# Designing a nanobody against a bacterial pyridoxamine 5'-phosphate oxidase domain protein

The target is a bacterial protein containing a pyridoxamine 5'-phosphate oxidase N-terminal domain, and the sequence used may represent just one domain of it.

Target sequence: MKPIDTEKVKKQYVEFMEERKTLIISTIDDQGTPFISYAPFVKKDEKLYIYISQISDHYRYVENNERINVMLIADETATPNTFARERARWVCSSTNLGNEGNEDVFELFNVKFGEKMMTMLRGLDFSLFELTPFEGRYVIGFGQAFDVNLSGDRFEHVVIDKKSK

Starting nanobody (VHH): QVQLVESGGGLVQAGGSLRLSCAASGSTSSIDVMGWYRQAPGKQRDFLAVIKTSGRTAYADSVKGRFTISRDNAKNTAYLQMNSLKVEDTAVYYCAAIIFGPEFKVYWGQGTQVTVSS

Predicted structure:
């Protein structure tokens, strides 16, 4: 088996992160049932940001759950082997930042999603949420999983069958 | 197209009440959300309340407990009941209608002035 070229996979991870526009969100609803949703996002300084409507169901769950999970996943059309779909997942906490201030983050949304759309949404019932990741796992195939931070500065191959302490 | 007409604004003393109405006409069957917003001079427009066709609502913290949004789907009309009014509630109040879908659209009314005197 060839050794893993960690620098090559790290570059792949960085590109994967830059190419994603939405994240999948896993929360718990008011009845204790798992809830799944998604949102457009931006990344800044080891944080993820989503901008979601107060009338939406996941707003309340993102605000009130102590921990949430988020996932980025490659498109099916970009996945030659369906059983080895490229993905990354994080356990996060969330902070409701409201709709005022944070212009540096909104500029990232403007660049990524368009200033006209963002200006319209900022006039509605949306709030900015800052997601703070605790744990990150990037997976590219069978037996190829990595513990990561958002930037990829921490990037460690996960070895499951070690007989060490 | 959707047209929105607000009514019910005016002058009221602090502690008083007003009820705003927003009548929608045109292609109203496609409206997903109706909402109320306000803008004081020199300030950004503030979200107040929204209501879905289902009756589900959301409120800004600044008006929770004082303002109530409701909707009459048969009349295509949204209402904002404003109680315990304060001088700082003085603003132009706008109705919005939001249509989801491949074309995301927001329609605004002309606004109605609410002035709260002490």
């Amino acid at each position: 088996m060839k050794p893993i070229d960690t620098e090559k996979v790290k570059k792949q991870y960085v590109e994967f992160m830059e190419e994603r526009k939405t994240l999948i969100i896993s929360t718990i609803d008011d009845q204790g049932t798992p809830f799944i949703s998604y949102a457009p996002f931006v990344k800044k300084d080891e944080k993820l940001y989503i901008y979601i409507s107060q009338i939406s169901d996941h707003y309340r769950y993102v605000e009130n759950n102590e921990r949430i999970n988020v996932m980025l996943i490659a498109d099916e059309t970009a996945t030659p082997n369906t059983f080895a779909r490229e993905r990354a997942r994080w356990v996060c906490s969330s902070t409701n930042l409201g709709n005022e201030g944070n212009e540096d983050v909104f500029e990232l949304f403007n660049v990524k999603f368009g200033e006209k759309m963002m200006t319209m949404l900022r006039g509605l019932d949306f709030s900015l949420f800052e997601l703070t990741p605790f744990e990150g796992r990037y997976v590219i195939g069978f037996g190829q999983a990595f513990d990561v931070n958002l930037s990829g500065d921490r990037f460690e191959h996960v070895v499951i069958d070690k007989k060490s302490k | 197209q959707v047209q929105l007409v607000e009514s019910g604004g005016g002058l009221v003393q602090a502690g008083g009440s007003l009820r705003l109405s927003c009548a929608a006409s045109g292609s109203t069957s496609s409206i997903d959300v109706m909402g109320w917003y306000r803008q004081a001079p020199g300030k950004q427009r503030d979200f107040l309340a929204v209501i879905k066709t289902s009756g589900r609502t959301a409120y800004a913290d600044s008006v929770k407990g004082r303002f109530t949004i409701s909707r009459d789907n048969a009349k295509n009309t949204a209402y904002l009941q404003m109680n315990s009014l304060k001088v700082e509630d003085t603003a132009v109040y706008y109705c919005a209608a939001i249509i989801f879908g491949p074309e995301f659209k927001v329609y605004w009314g002309q606004g109605t002035q609410v002035t709260v005197s002490s």

The site spans two stretches of the target. One runs from Ser53 through the loop residues Gln54, Ile55 and Ser56 to helical Asp57 and Arg60. The other is largely hydrophobic, with helical Met117, Met120, Leu121 and Gly123 leading into Leu124, Asp125 and Phe126. Numbering is sequential along each chain, without an antibody scheme.

All structures and outcomes here are computational predictions, so real binding may differ. Each design modifies the running best, initially the starting nanobody, and is compared with it. Substitutions always refer to the binder.

## Design 1: T57V and V106A

What follows from T57V in CDR2 together with V106A in CDR3?

Result: The pair is predicted to be strongly deleterious. Beforehand, binder Thr57 only grazes target Ile55, while Val106 rests against target Met120 and Leu124. The variant cannot be placed reliably. Alanine may cover that hydrophobic surface too sparsely, though neither substitution is tested alone.

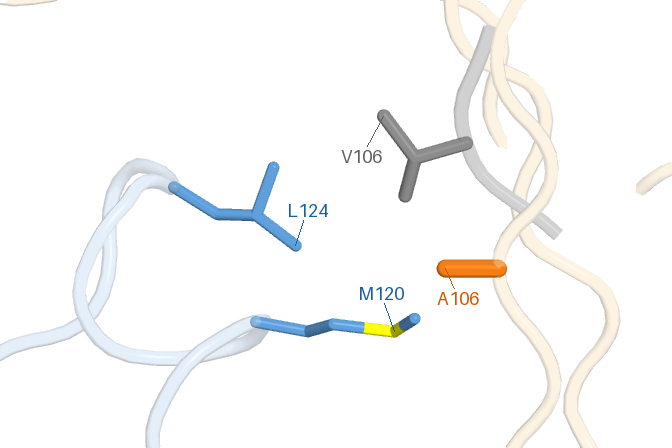
V106A beside target Met120 and Leu124, with the old side chain in gray, the new one in orange and target residues in blue. In every panel, a dashed line is a polar contact in that particular model; some don't hold up in repeat predictions, and the text doesn't count them.

## Design 2: I99T, F104L and V106L

How does CDR3 respond to I99T, F104L and V106L?

Result: These substitutions are predicted to impair binding severely. In the running best, Ile99 has no consistent target contact, but Phe104 and Val106 share target Met120 and Leu124, and Phe104 also reaches Leu121. No dependable complex emerges, perhaps because two neighbors on one patch change shape at once.

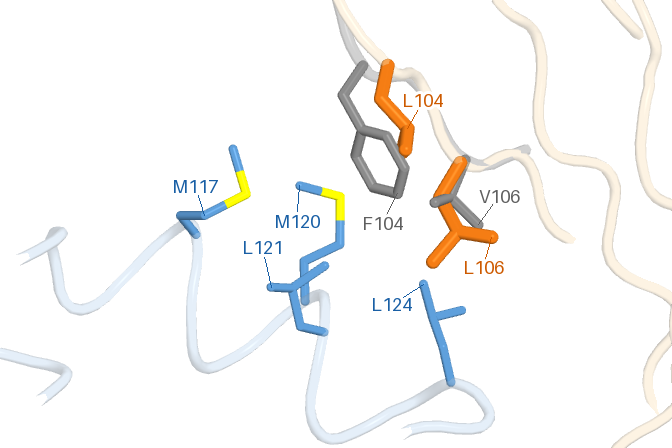
F104L and V106L with target Met117, Met120, Leu121 and Leu124.

## Design 3: V50Y and F104M

What is the effect of pairing V50Y in CDR2 with F104M in CDR3?

Result: A large deleterious effect is predicted, leaving the binding geometry uncertain. Binder Val50 originally sits against target Ile55, where tyrosine may be too bulky. Methionine also replaces the ring lying on the target's hydrophobic patch, so the cause is unresolved.

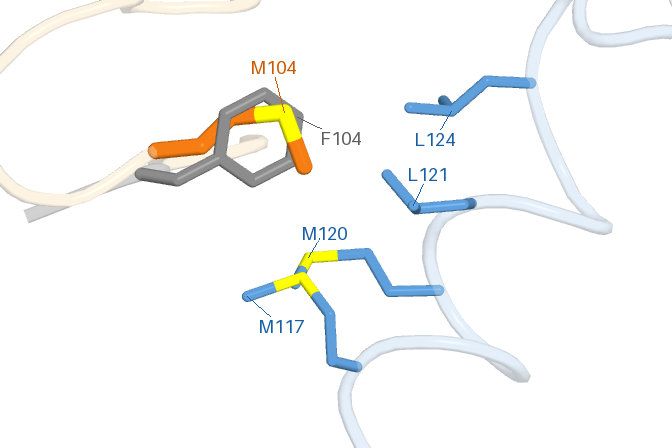
F104M with target Met117, Met120, Leu121 and Leu124.

## Design 4: V50I and R56L

How do V50I and R56L, both in CDR2, fare?

Result: They are predicted to impair binding greatly, and the new contacts cannot be established. Binder Arg56 forms a salt bridge with target Asp57 that leucine cannot reproduce. Isoleucine also adds a carbon beside target Ile55, so lost charge, crowding or both could be responsible.

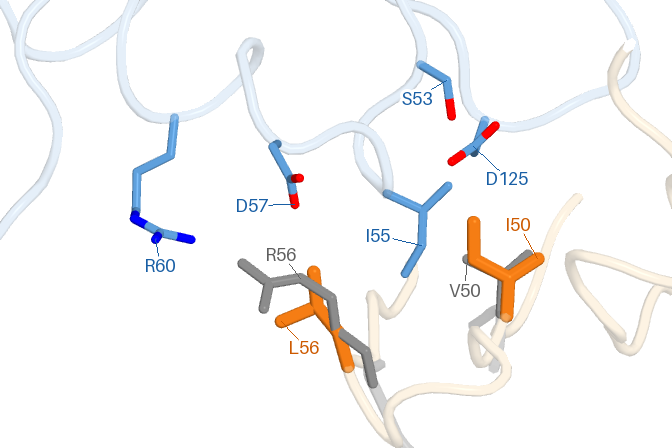
V50I and R56L among target Ser53, Ile55, Asp57, Arg60 and Asp125.

## Design 5: V50F, R56Y and Y59F

What happens when CDR2 takes the aromatic substitutions V50F, R56Y and Y59F?

Result: The combination is predicted to be highly deleterious, with no trustworthy placement on the target. It removes the charge that pairs with target Asp57 and adds bulk near Ile55. Binder Tyr59 makes a backbone hydrogen bond to target Gln54, so losing its hydroxyl seems a less likely cause.

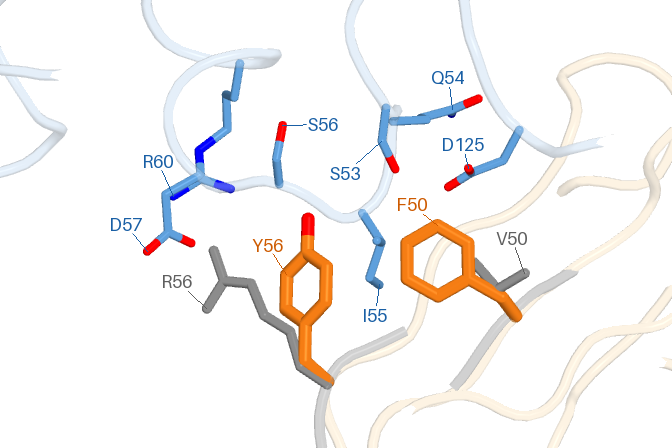
V50F and R56Y with nearby target residues, including Ile55, Asp57 and Arg60.

## Design 6: A58W, Y59A and F104I

What comes of A58W and Y59A in CDR2, plus F104I in CDR3?

Result: Predicted binding is sharply impaired. In the running best, the methyl group of Ala58 nestles against target Gln54 and Ile55, where tryptophan may not fit. The variant has no well-defined pose, and the shares of the other two substitutions cannot be separated out.

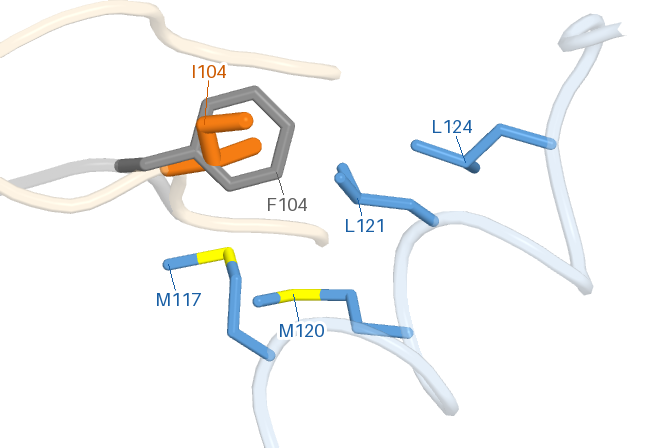
F104I alongside target Met117, Met120, Leu121 and Leu124.

## Design 7: T57V, A58R and F104L

How does the nanobody do with T57V, A58R and F104L?

Result: This set is predicted to be strongly deleterious and yields no reliable complex. A long, charged arginine replaces the alanine beside target Gln54 and Ile55, plausibly crowding them. Altered packing of binder position 104 against the hydrophobic patch could contribute.

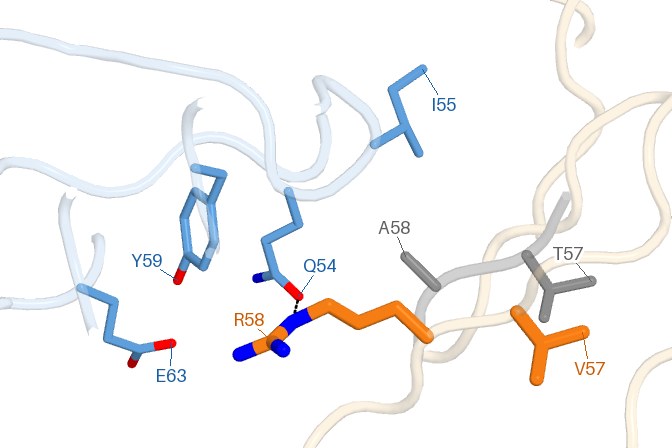
A58R and T57V with target Gln54, Ile55, Tyr59 and Glu63.

## Design 8: R56K and I98L

What do R56K in CDR2 and I98L in CDR3 do together?

Result: The pair is predicted to be neutral and is not carried forward. Like arginine, binder Lys56 forms a salt bridge with target Asp57 while lying near the similarly charged Arg60. It also packs against target Ile55 and hydrogen bonds to its backbone. Binder Leu98, however, only skims target Leu124, where Ile98 makes a fuller contact. Elsewhere, binder Asp46 no longer approaches the like charge of target Glu100. Gains and losses may cancel.

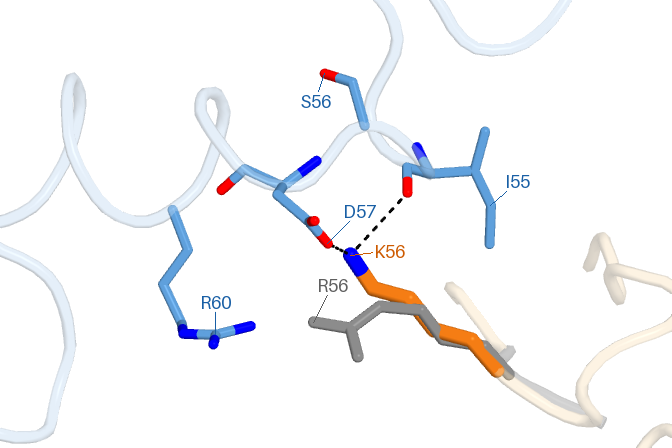
R56K with target Ile55, Ser56, Asp57 and Arg60.

## Design 9: T57V and Y59L

Where do the CDR2 substitutions T57V and Y59L lead?

Result: Predicted binding is essentially unchanged, and the starting nanobody remains the running best. Binder Val57 brushes target Ile55 as threonine does, while Leu59 touches target Gln54 lightly, without the earlier backbone hydrogen bond. Tolerance of T57V here suggests that V106A is the main problem in design 1.

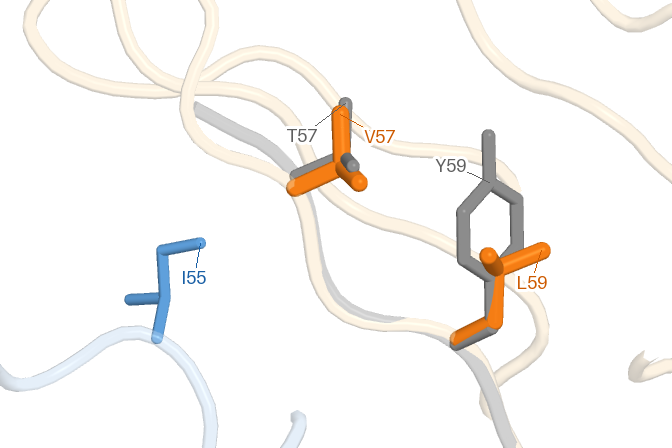
Y59L and T57V beside target Ile55.

## Design 10: A58L and Y59F

What is expected of the adjacent substitutions A58L and Y59F?

Result: They are predicted to impair binding heavily. Both original residues contact target Gln54, whereas the variant finds no convincing position. Since binder position 59 accepts leucine in design 9, extra bulk at 58 is the likelier explanation.

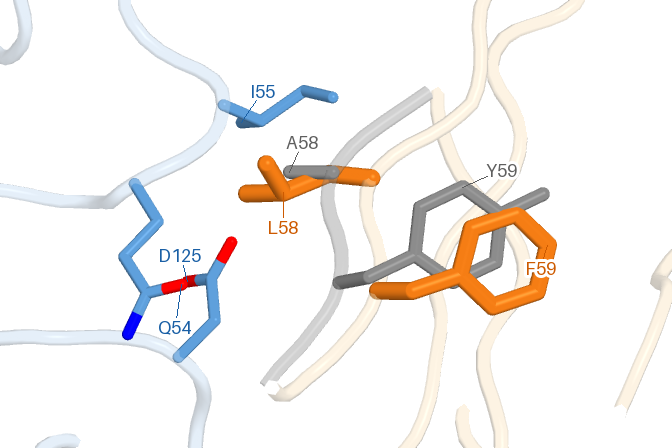
A58L and Y59F with target Gln54, Ile55 and Asp125.

## Design 11: K52R and I98W

How does K52R in CDR2 combine with I98W in CDR3?

Result: The outcome is predicted to be severely deleterious. Binder Lys52 originally leans on target Ile55, and Ile98 on target Leu124, but their replacements cannot be located with confidence. Arginine preserves the charge while tryptophan adds considerable volume, making I98W the more plausible, though unproven, cause.

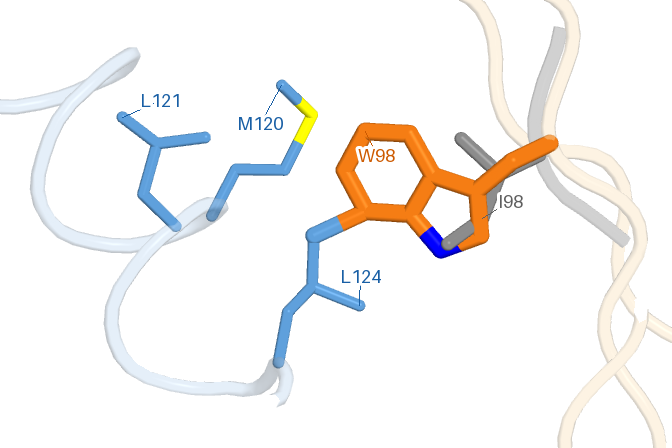
I98W with target Met120, Leu121 and Leu124.

## Design 12: F104L and V106F

What if F104L and V106F move the aromatic ring along CDR3?

Result: The move is predicted to impair binding greatly. Both original side chains meet target Met120 and Leu124, and no clear arrangement replaces those contacts. Both positions stay hydrophobic, so shape appears to matter too.

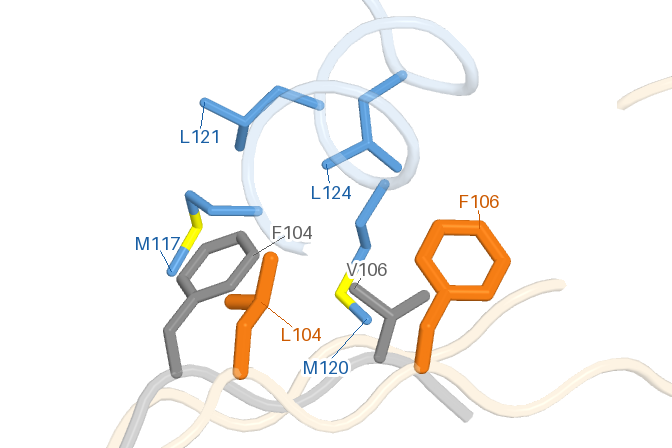
F104L and V106F with target Met117, Met120, Leu121 and Leu124.

## Design 13: A58I and Y59R

How does CDR2 handle A58I with Y59R?

Result: A strongly deleterious effect is predicted, with the nanobody's orientation unresolved. Isoleucine is another larger replacement for binder Ala58, consistent with limited room against target Gln54 and Ile55. The new charge at binder position 59 may also play a part.

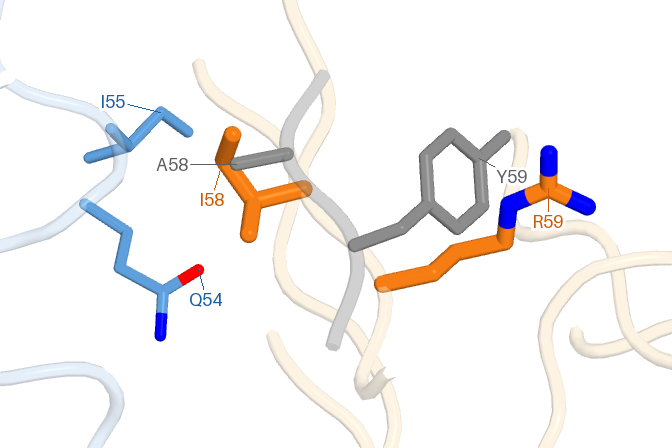
A58I and Y59R beside target Gln54 and Ile55.

## Design 14: K52L, R56K and I98L

What happens when K52L accompanies R56K and I98L?

Result: The trio is predicted to be highly deleterious and gives no credible pose. It differs from the neutral design 8 only by K52L, which isolates that substitution in this background. Binder Lys52 contacts target Ile55, and leucine may lack the reach or positive charge that suits this spot.

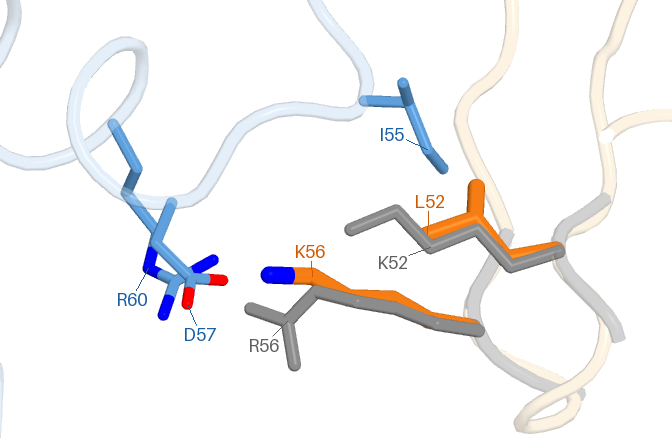
K52L and R56K with target Ile55, Asp57 and Arg60.

## Design 15: R56K and F100Y

What is the effect of R56K alongside F100Y in CDR3?

Result: The pair is predicted to improve binding and becomes the running best. Binder Lys56 keeps the salt bridge to target Asp57, still near Arg60, and adds packing against Ile55 and a hydrogen bond to its backbone. Binder Tyr100 just reaches target Ile55, whereas Phe100 has no persistent contact. Unlike design 8, this one gains the lysine contacts while retaining Ile98, which may explain the difference, although F100Y could also help.

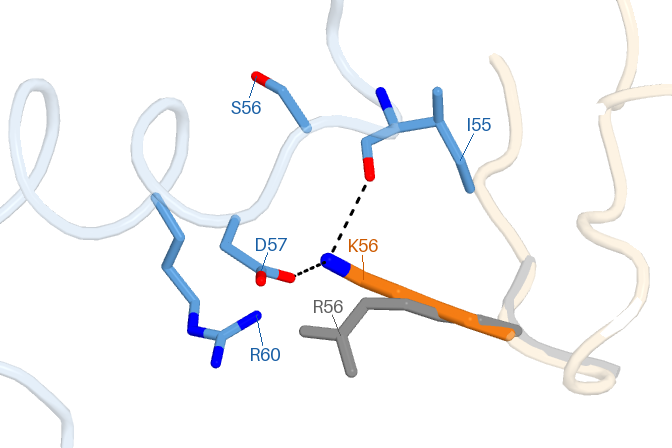
R56K alongside target Ile55, Ser56, Asp57 and Arg60.

## Design 16: K52R and E103V

With R56K and F100Y in place, how do K52R in CDR2 and E103V in CDR3 fare?

Result: They are predicted to be beneficial, and both join the running best. Binder Arg52 preserves lysine's packing against target Ile55, adding a hydrogen bond to that residue's backbone and a salt bridge with target Asp57. Its broad guanidinium group is well suited to serving both partners. Neither Glu103 nor Val103 steadily contacts the target, so arginine is the more visible explanation, though it is not isolated. This also strengthens the suspicion of I98W in design 11.

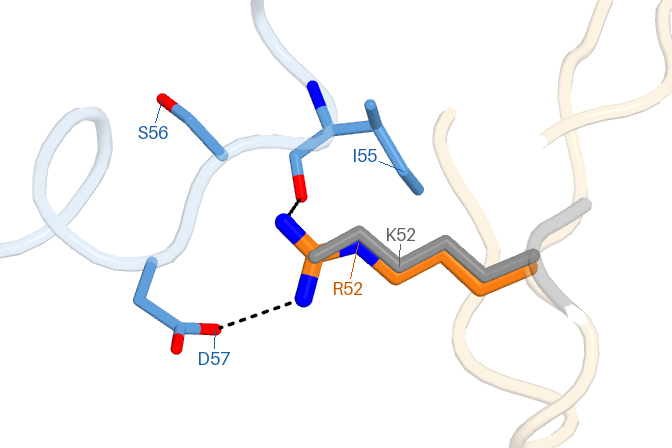
K52R with target Ile55, Ser56 and Asp57.

## Design 17: T53S, S54D and F104I

What follows from adding T53S and S54D in CDR2 and F104I in CDR3?

Result: Together they are predicted to improve binding, and all are kept. Binder positions 53 and 54 have no stable target contact before or after. In the running best, Phe104 covers target Met117, Met120, Leu121 and Leu124, whereas Ile104 meets only Met120. Binder Trp108 also loses its contact with target Leu124. The contacts do not explain the gain.

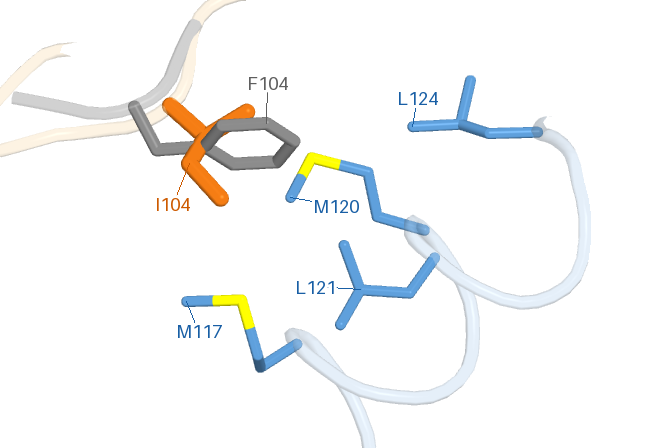
F104I with target Met117, Met120, Leu121 and Leu124.

## The overall best

Design 17 is the overall best, carrying K52R, T53S, S54D, R56K, F100Y, E103V and F104I. It is predicted to bind far better than the starting nanobody, and its interface is modelled with confidence.

Final sequence: QVQLVESGGGLVQAGGSLRLSCAASGSTSSIDVMGWYRQAPGKQRDFLAVIRSDGKTAYADSVKGRFTISRDNAKNTAYLQMNSLKVEDTAVYYCAAIIYGPVIKVYWGQGTQVTVSS

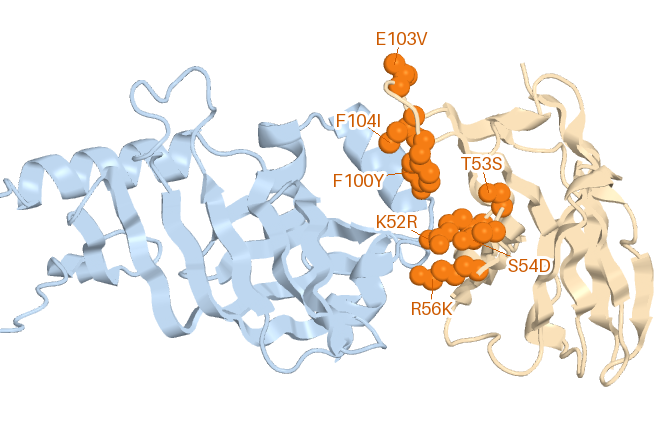
The whole final complex, with the target in pale blue, the binder in pale orange and side chains that differ from the start as orange spheres.

## What this target wants from a binder

Around target Ile55 and Asp57, the predictions favor long, positively charged CDR2 side chains. Binder Arg52 and Lys56 each combine packing, hydrogen bonding to the target backbone and a salt bridge. Beside them, small residues are favored: Val50 against target Ile55 and Asp125, and Ala58 against target Gln54 and Ile55. Binder positions 57 and 59 appear more tolerant.

At target Met120 and Leu124, the predictions favor moderately sized hydrophobic CDR3 residues, namely Ile98, Ile104 and Val106. Position 104 needs no aromatic ring in the final background. From the binder's framework, Tyr37 and Phe47 support the interface at target Leu124 and Asp125, respectively.

The predictions argue against enlarging binder positions 50 or 58, removing the positive charge at 52 or 56, placing tryptophan at 98, or replacing Val106. Apart from K52L, these warnings are inferred from substitutions made in combination.